Engineer: The target is an IrrE N-terminal-like domain-containing protein from Peptococcaceae: MNIAIKKALAVLENYGLLSCVLTFRQIQSILDSENIIFNNFSFNGRLKERYISTGDGISIITINGDAETQDAKHLTAHALGHHFLHKGNYAYIDNIVLDKHENQAEDFAAILLVPPLALSKSKPSTTIELTELFEIPLHLAERRLKIFEMHGL

The starting design is a 69-residue minibinder: SGILSNMIKRAWATIEPMHEAAQRVLAAIPDTKSQEWKDAAQEVDFLKSVLRATYPRLMETIRREAAEQ

How does it sit on the target?

Analyst: All structures and binding effects here are computed, not measured. The binder's first helix lays Met7, Arg10, Ala11, Thr14 and Ile15 along the target loop from Thr54 to Ile58. Its second helix crosses the target's strands, setting Phe46 among target Phe41, Phe43, Arg50, Ile52 and Thr62. Nearby, binder Glu43 forms a salt bridge with target Arg50.

Engineer: How would binding shift if the binder took on Phe46Ile/Ala53Leu?

Analyst: It would likely weaken sharply. Binder Ile46 reaches target Leu47 but loses target Phe41 and Ile52, while binder Leu53 adds target Ile37. A short, branched side chain probably cannot span the patch that the ring covers, though both replacements may contribute. The starting design remains the current lead.

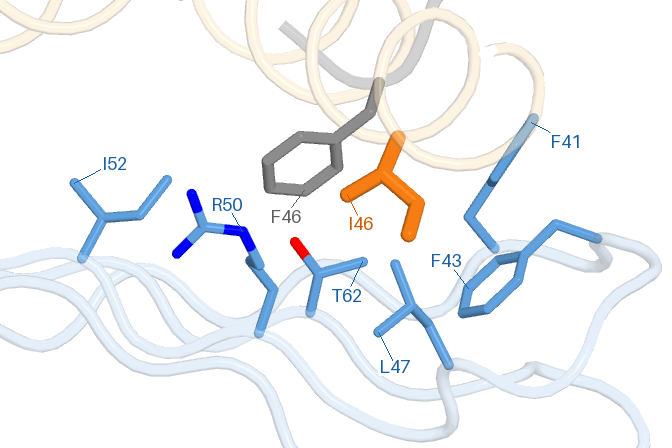
Binder Phe46Ile, with the old side chain gray and the new one orange, is shown among target Phe41, Phe43, Leu47, Arg50, Ile52 and Thr62 in blue. Here and below, any dashes link polar atoms that lie close in one sampled model; the discussion ignores those that don't recur across predictions.

Engineer: Phe46Trp/Val50Asn: good idea or bad idea for binding?

Analyst: Bad idea; predicted binding drops steeply. No reliable bound arrangement emerges, so there are no new contacts to read. Tryptophan may be too bulky, and asparagine puts a polar amide where binder Val50 rests against hydrophobic target Ile60.

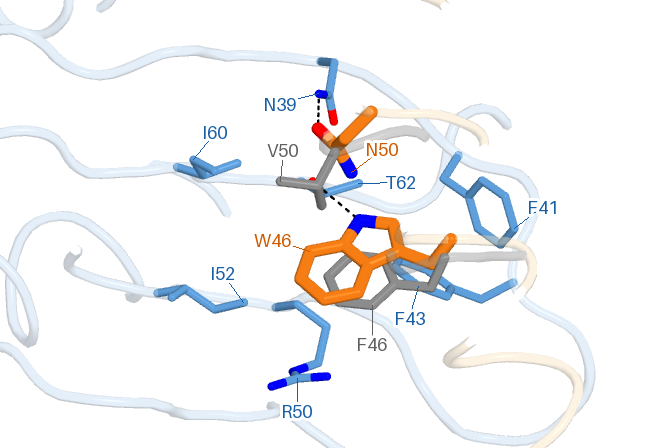
Binder Phe46Trp/Val50Asn is shown near target Phe41, Phe43, Ile52 and Ile60.

Engineer: Does Ile8Ala/Phe46Met strengthen the binder's hold?

Analyst: No, modelled binding gets much weaker. Binder Met46 keeps most of the ring's neighbours but loses target Ile52, and binder Ala8 gives up a light touch on target Ile37 and Ile58. Both replacements trim hydrophobic surface, which may loosen the fit.

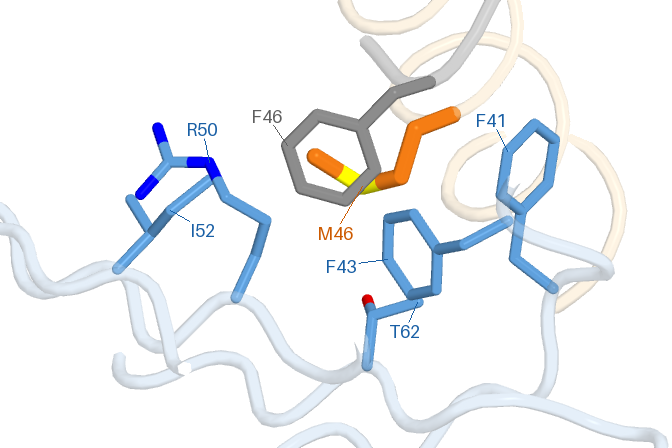
Binder Phe46Met is shown among target Phe41, Phe43, Arg50, Ile52 and Thr62.

Engineer: What would Arg10Glu/Thr54Ser do to binding?

Analyst: It would likely weaken it. Binder Arg10 lies against target Asp56, whereas glutamate finds no lasting contact, plausibly because like charges repel. Binder Ser54, lacking threonine's methyl group, only grazes target Ile37 and leaves target Ile60.

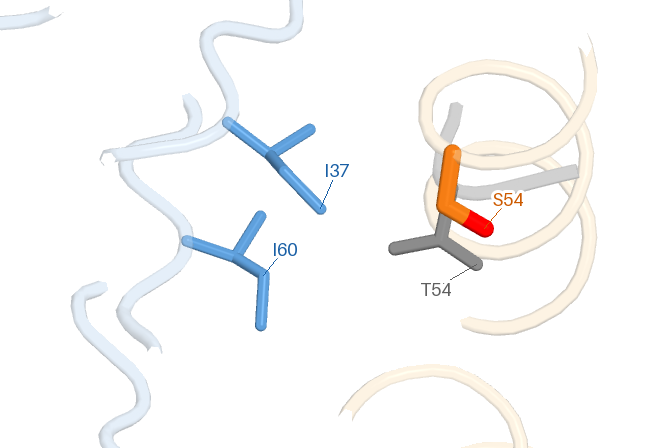
Binder Thr54Ser is shown beside target Ile37 and Ile60.

Engineer: Is Met7His/Thr14Leu a good idea or a bad one?

Analyst: A bad one; computed affinity falls. Binder His7 keeps methionine's loop contacts and adds a hydrogen bond to the backbone of target Asp56. Binder Leu14 still meets target Thr54 but has no hydroxyl to bond with that aspartate, a loss that may outweigh the gain.

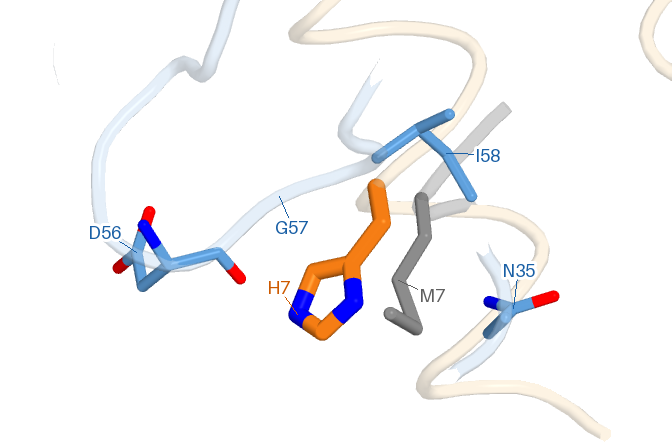
Binder Met7His is shown with target Asn35, Asp56, Gly57 and Ile58.

Engineer: Does Arg10His/Ile15Thr tighten binding?

Analyst: No, it is predicted to weaken. Binder His10 touches more of the loop than arginine does and bonds to the backbone of target Thr54. However, binder Thr15 only brushes that target residue, where isoleucine sits firmly. Lost nonpolar packing could be the cost.

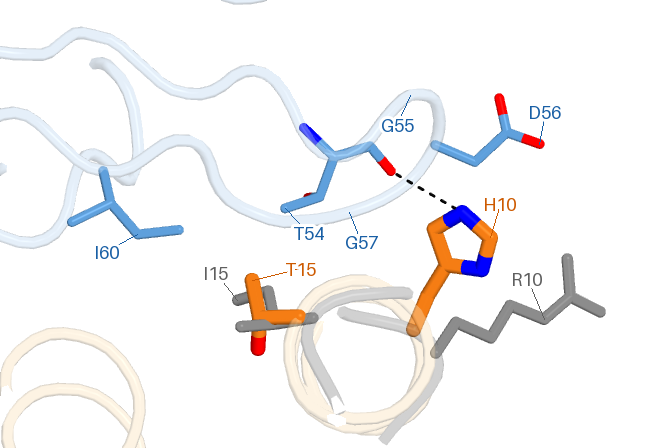
Binder Arg10His/Ile15Thr is shown near target Thr54, Asp56, Gly57 and Ile60.

Engineer: How would binding shift with Leu47Phe/Thr54Val?

Analyst: It would probably strengthen, and this design becomes the current lead. Binder Val54 meets target Ile37 and Ile60 as threonine does, but a methyl in place of the hydroxyl should suit those hydrophobic neighbours better. Binder Phe47 only skims target Ile52, like leucine, along with target Arg50. Binder Met7 also gains a backbone hydrogen bond with target Ile58. The trial cannot divide the credit between the replacements.

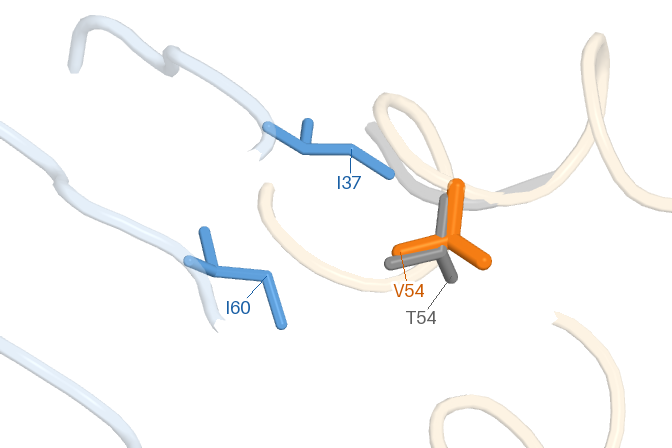
Binder Thr54Val is shown beside target Ile37 and Ile60.

Engineer: Glu43Gly/Phe46Ile on that lead: good idea or bad?

Analyst: Bad; expected binding drops a long way. Binder Gly43 loses the salt bridge to target Arg50, and binder Ile46 again misses target Phe41 and Ile52. Glycine may also destabilize the helix. A new salt bridge from binder Asp39 to target Arg46 apparently cannot compensate.

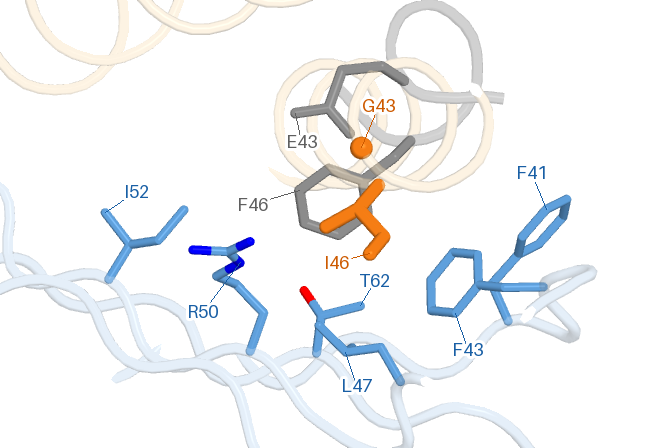
Binder Glu43Gly/Phe46Ile is shown near target Phe41, Phe43, Arg50 and Ile52.

Engineer: Does Ala11His/Ala53Trp give a stronger hold?

Analyst: No, predicted binding is far weaker, and the binder's placement is too uncertain to interpret. In the current lead, binder Ala11 sits against target Thr54 and Ile58, and binder Ala53 against target Asn39. One or both spots may lack room for a ring.

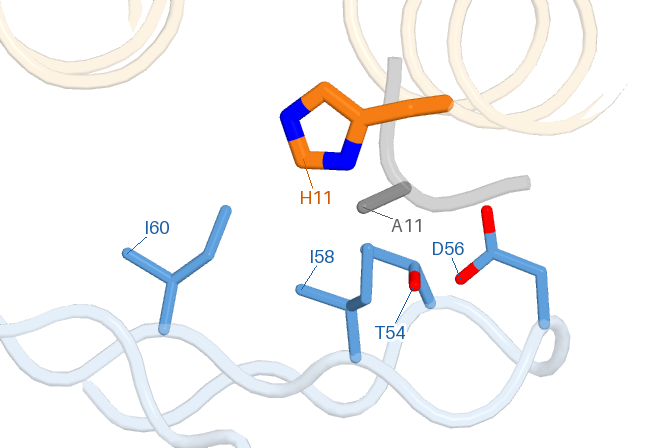
Binder Ala11His is shown with target Thr54, Asp56, Ile58 and Ile60.

Engineer: How would binding respond to Ile3Pro/Gln42Asn?

Analyst: It would probably strengthen, making this the current lead. Binder Asn42 keeps glutamine's packing on target Phe41 and Phe43 and its hydrogen bonds to target Asn44, and adds one to the backbone of target Ser42. Binder Lys38 and Asp39 now bond to target Asn44 too, and binder Thr14 to target Asp56. The shorter amide seems to fit its loop well. Binder position 3 has no stable contact before or after, but proline could act indirectly.

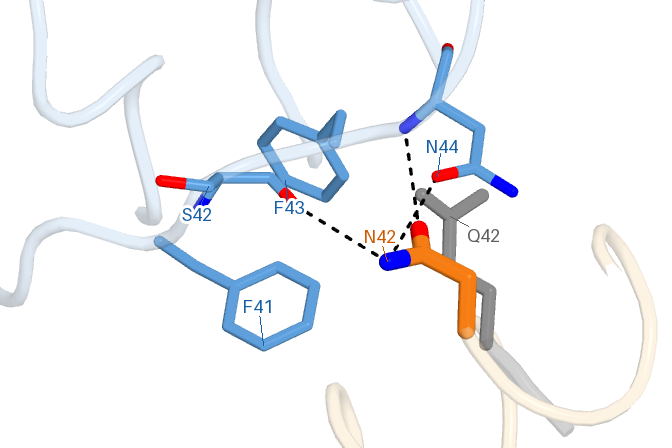
Binder Gln42Asn is shown with target Phe41, Ser42, Phe43 and Asn44.

Engineer: Is Ile15Val/Glu43Val good or bad for binding?

Analyst: Bad; modelled affinity falls sharply. Binder Val43 has no charge to pair with target Arg50, and the shortened binder Val15 hardly reaches target Thr54. The bond from binder Thr14 to target Asp56 also disappears, so both helices give something up.

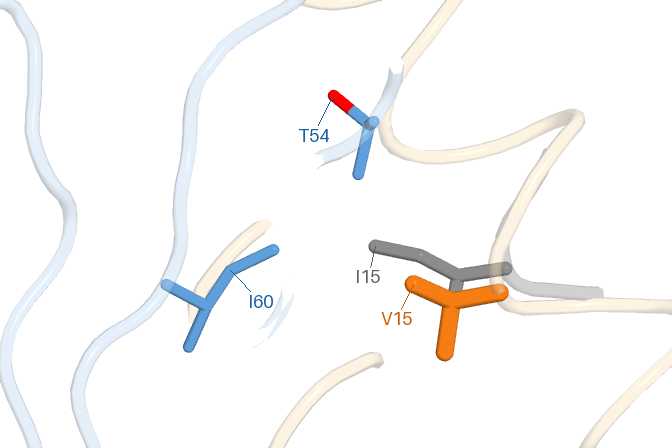
Binder Ile15Val is shown beside target Thr54 and Ile60.

Engineer: Does Phe46Leu/Ser49His strengthen binding?

Analyst: No, it is computed to be much weaker. Binder His49 still bonds to target Asn39, adding the backbone of target Asn40, but serine's backbone bond is gone. Binder Leu46 loses target Ile52, as isoleucine and methionine do, suggesting that hydrophobicity without the ring's shape is insufficient.

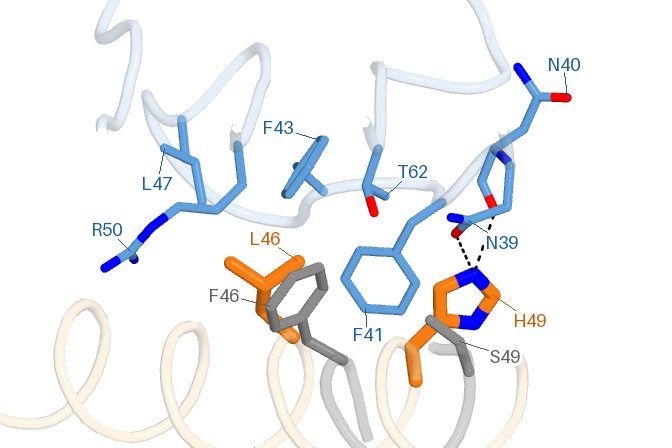
Binder Phe46Leu/Ser49His is shown near target Asn39, Asn40, Phe41 and Phe43.

Engineer: What if the binder took on Lys38Leu/Ser49Asp?

Analyst: Binding would likely weaken. Binder Leu38 keeps the bond to target Asn44, which comes from the binder's backbone. Binder Asp49 still meets target Phe41 and Asn39, but its backbone no longer bonds to the latter. A small, neutral hydroxyl may fit there better than a carboxylate.

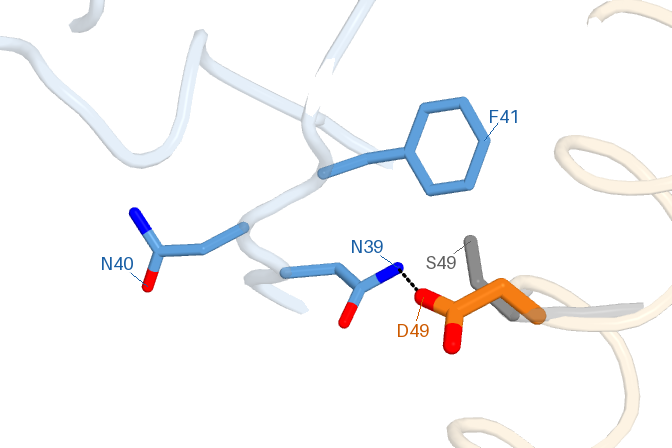
Binder Ser49Asp is shown with target Asn39, Asn40 and Phe41.

Engineer: Met18Gln/Ala53Pro: good idea or bad idea?

Analyst: Bad idea; predicted binding drops heavily. Binder Pro53 loses alanine's contact with target Asn39, and neighbouring binder Val54 comes off target Ile37. Proline lacks the backbone hydrogen that a helix needs, so distortion is plausible. Binder Gln18 gives up only a faint contact with target Asn89.

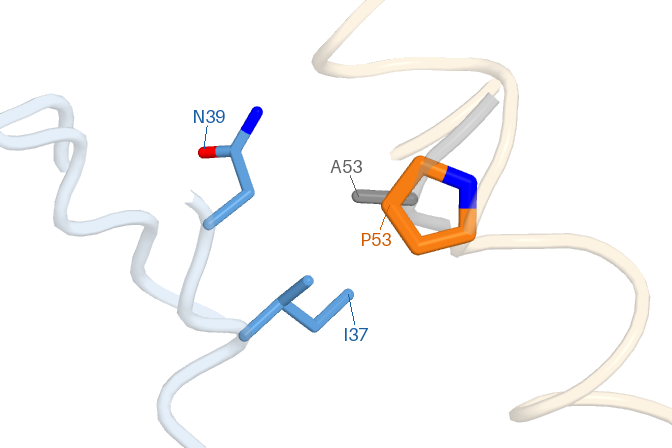
Binder Ala53Pro is shown beside target Ile37 and Asn39.

Engineer: Does Asn42Met/Arg57Gln improve the hold?

Analyst: No, the modelled hold is far weaker. Binder Met42 preserves the packing but loses the hydrogen bonds to target Ser42 and Asn44. Binder Gln57 loses the salt bridge that arginine makes with target Asp32 in the current lead, and scarcely reaches target Ile37. Either polar loss could matter.

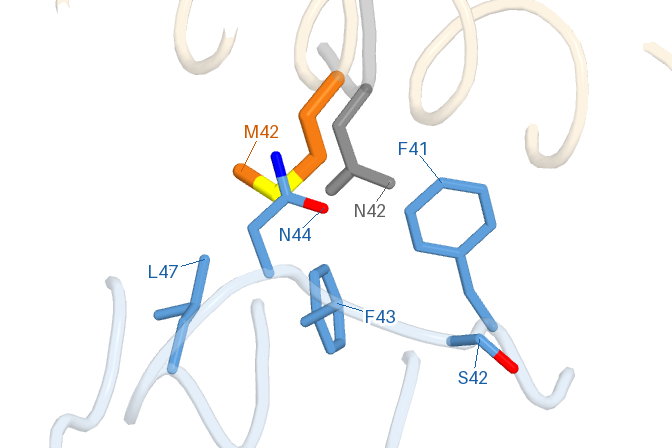
Binder Asn42Met is shown with target Phe41, Ser42, Phe43, Asn44 and Leu47.

Engineer: How would Met7Val/Arg10Leu shift binding?

Analyst: It would likely weaken greatly. In the current lead, binder Met7 covers target Gly57 and Ile58, and binder Arg10 forms a salt bridge with target Asp56. Both shorter side chains merely graze the loop, and binder Thr14 loses its hydrogen bond. Reach and charge probably both count here.

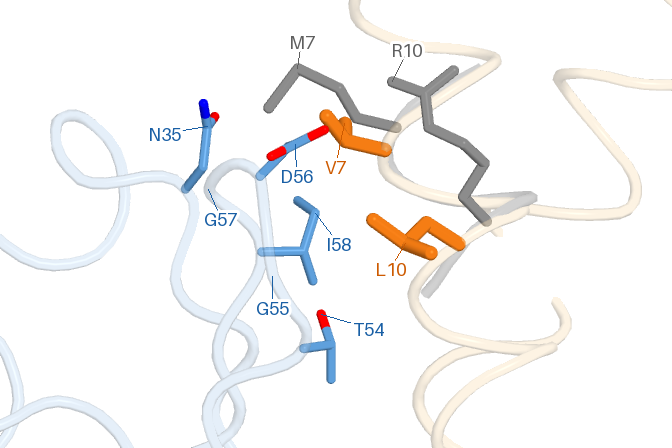
Binder Met7Val/Arg10Leu is shown near target Thr54, Asp56, Gly57 and Ile58.

Engineer: Is Glu43Thr/Asp45Asn a good idea or a bad one?

Analyst: A bad one; expected affinity falls steeply. Binder Asn45 rests on target Phe41 as aspartate does, but binder Thr43 loses the salt bridge to target Arg50. Glycine and valine share that loss, making it the likeliest cause, although each comes with another replacement.

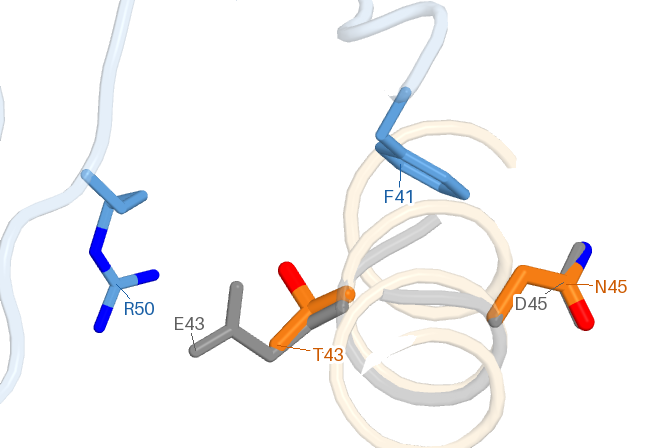
Binder Glu43Thr/Asp45Asn is shown beside target Phe41 and Arg50.

Engineer: Which design comes out best overall?

Analyst: The one carrying Ile3Pro/Gln42Asn/Leu47Phe/Thr54Val, which has a confidently modelled interface and is predicted to bind far better than the start: SGPLSNMIKRAWATIEPMHEAAQRVLAAIPDTKSQEWKDAANEVDFFKSVLRAVYPRLMETIRREAAEQ

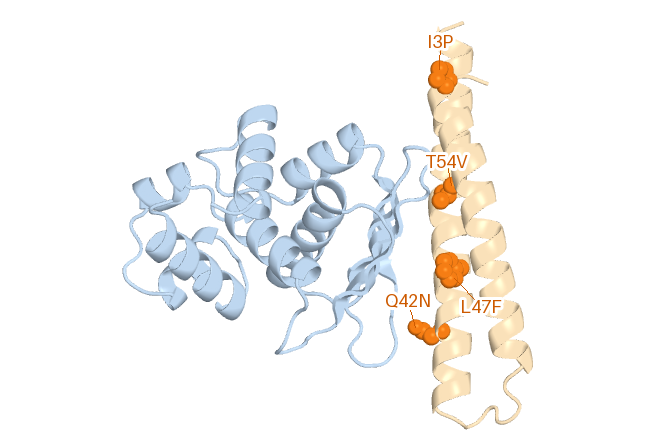
The final complex is shown with the target pale blue, the binder pale orange and the side chains that differ from the start as orange spheres.

Engineer: So what does this target want from a binder?

Analyst: The replacements all come in pairs, so preferences at single positions are inferences. On the binder's second helix, the predictions favor phenylalanine at 46 to span the hydrophobic patch, glutamate at 43 facing target Arg50, and a short amide at 42 bonding to target Ser42 and Asn44. Further along the binder, they favor small residues at 49 and 53, nonpolar valines at 50 and 54, and arginine at 57 near target Asp32.

On the first helix, they favor a long hydrophobic side chain at 7, arginine at 10 and a hydroxyl at 14 for target Asp56, with alanine at 11 and isoleucine at 15 against target Thr54. They disfavor removing salt bridges, swapping binder Phe46 for an aliphatic or larger residue, crowding the contact alanines, and putting proline within the second helix.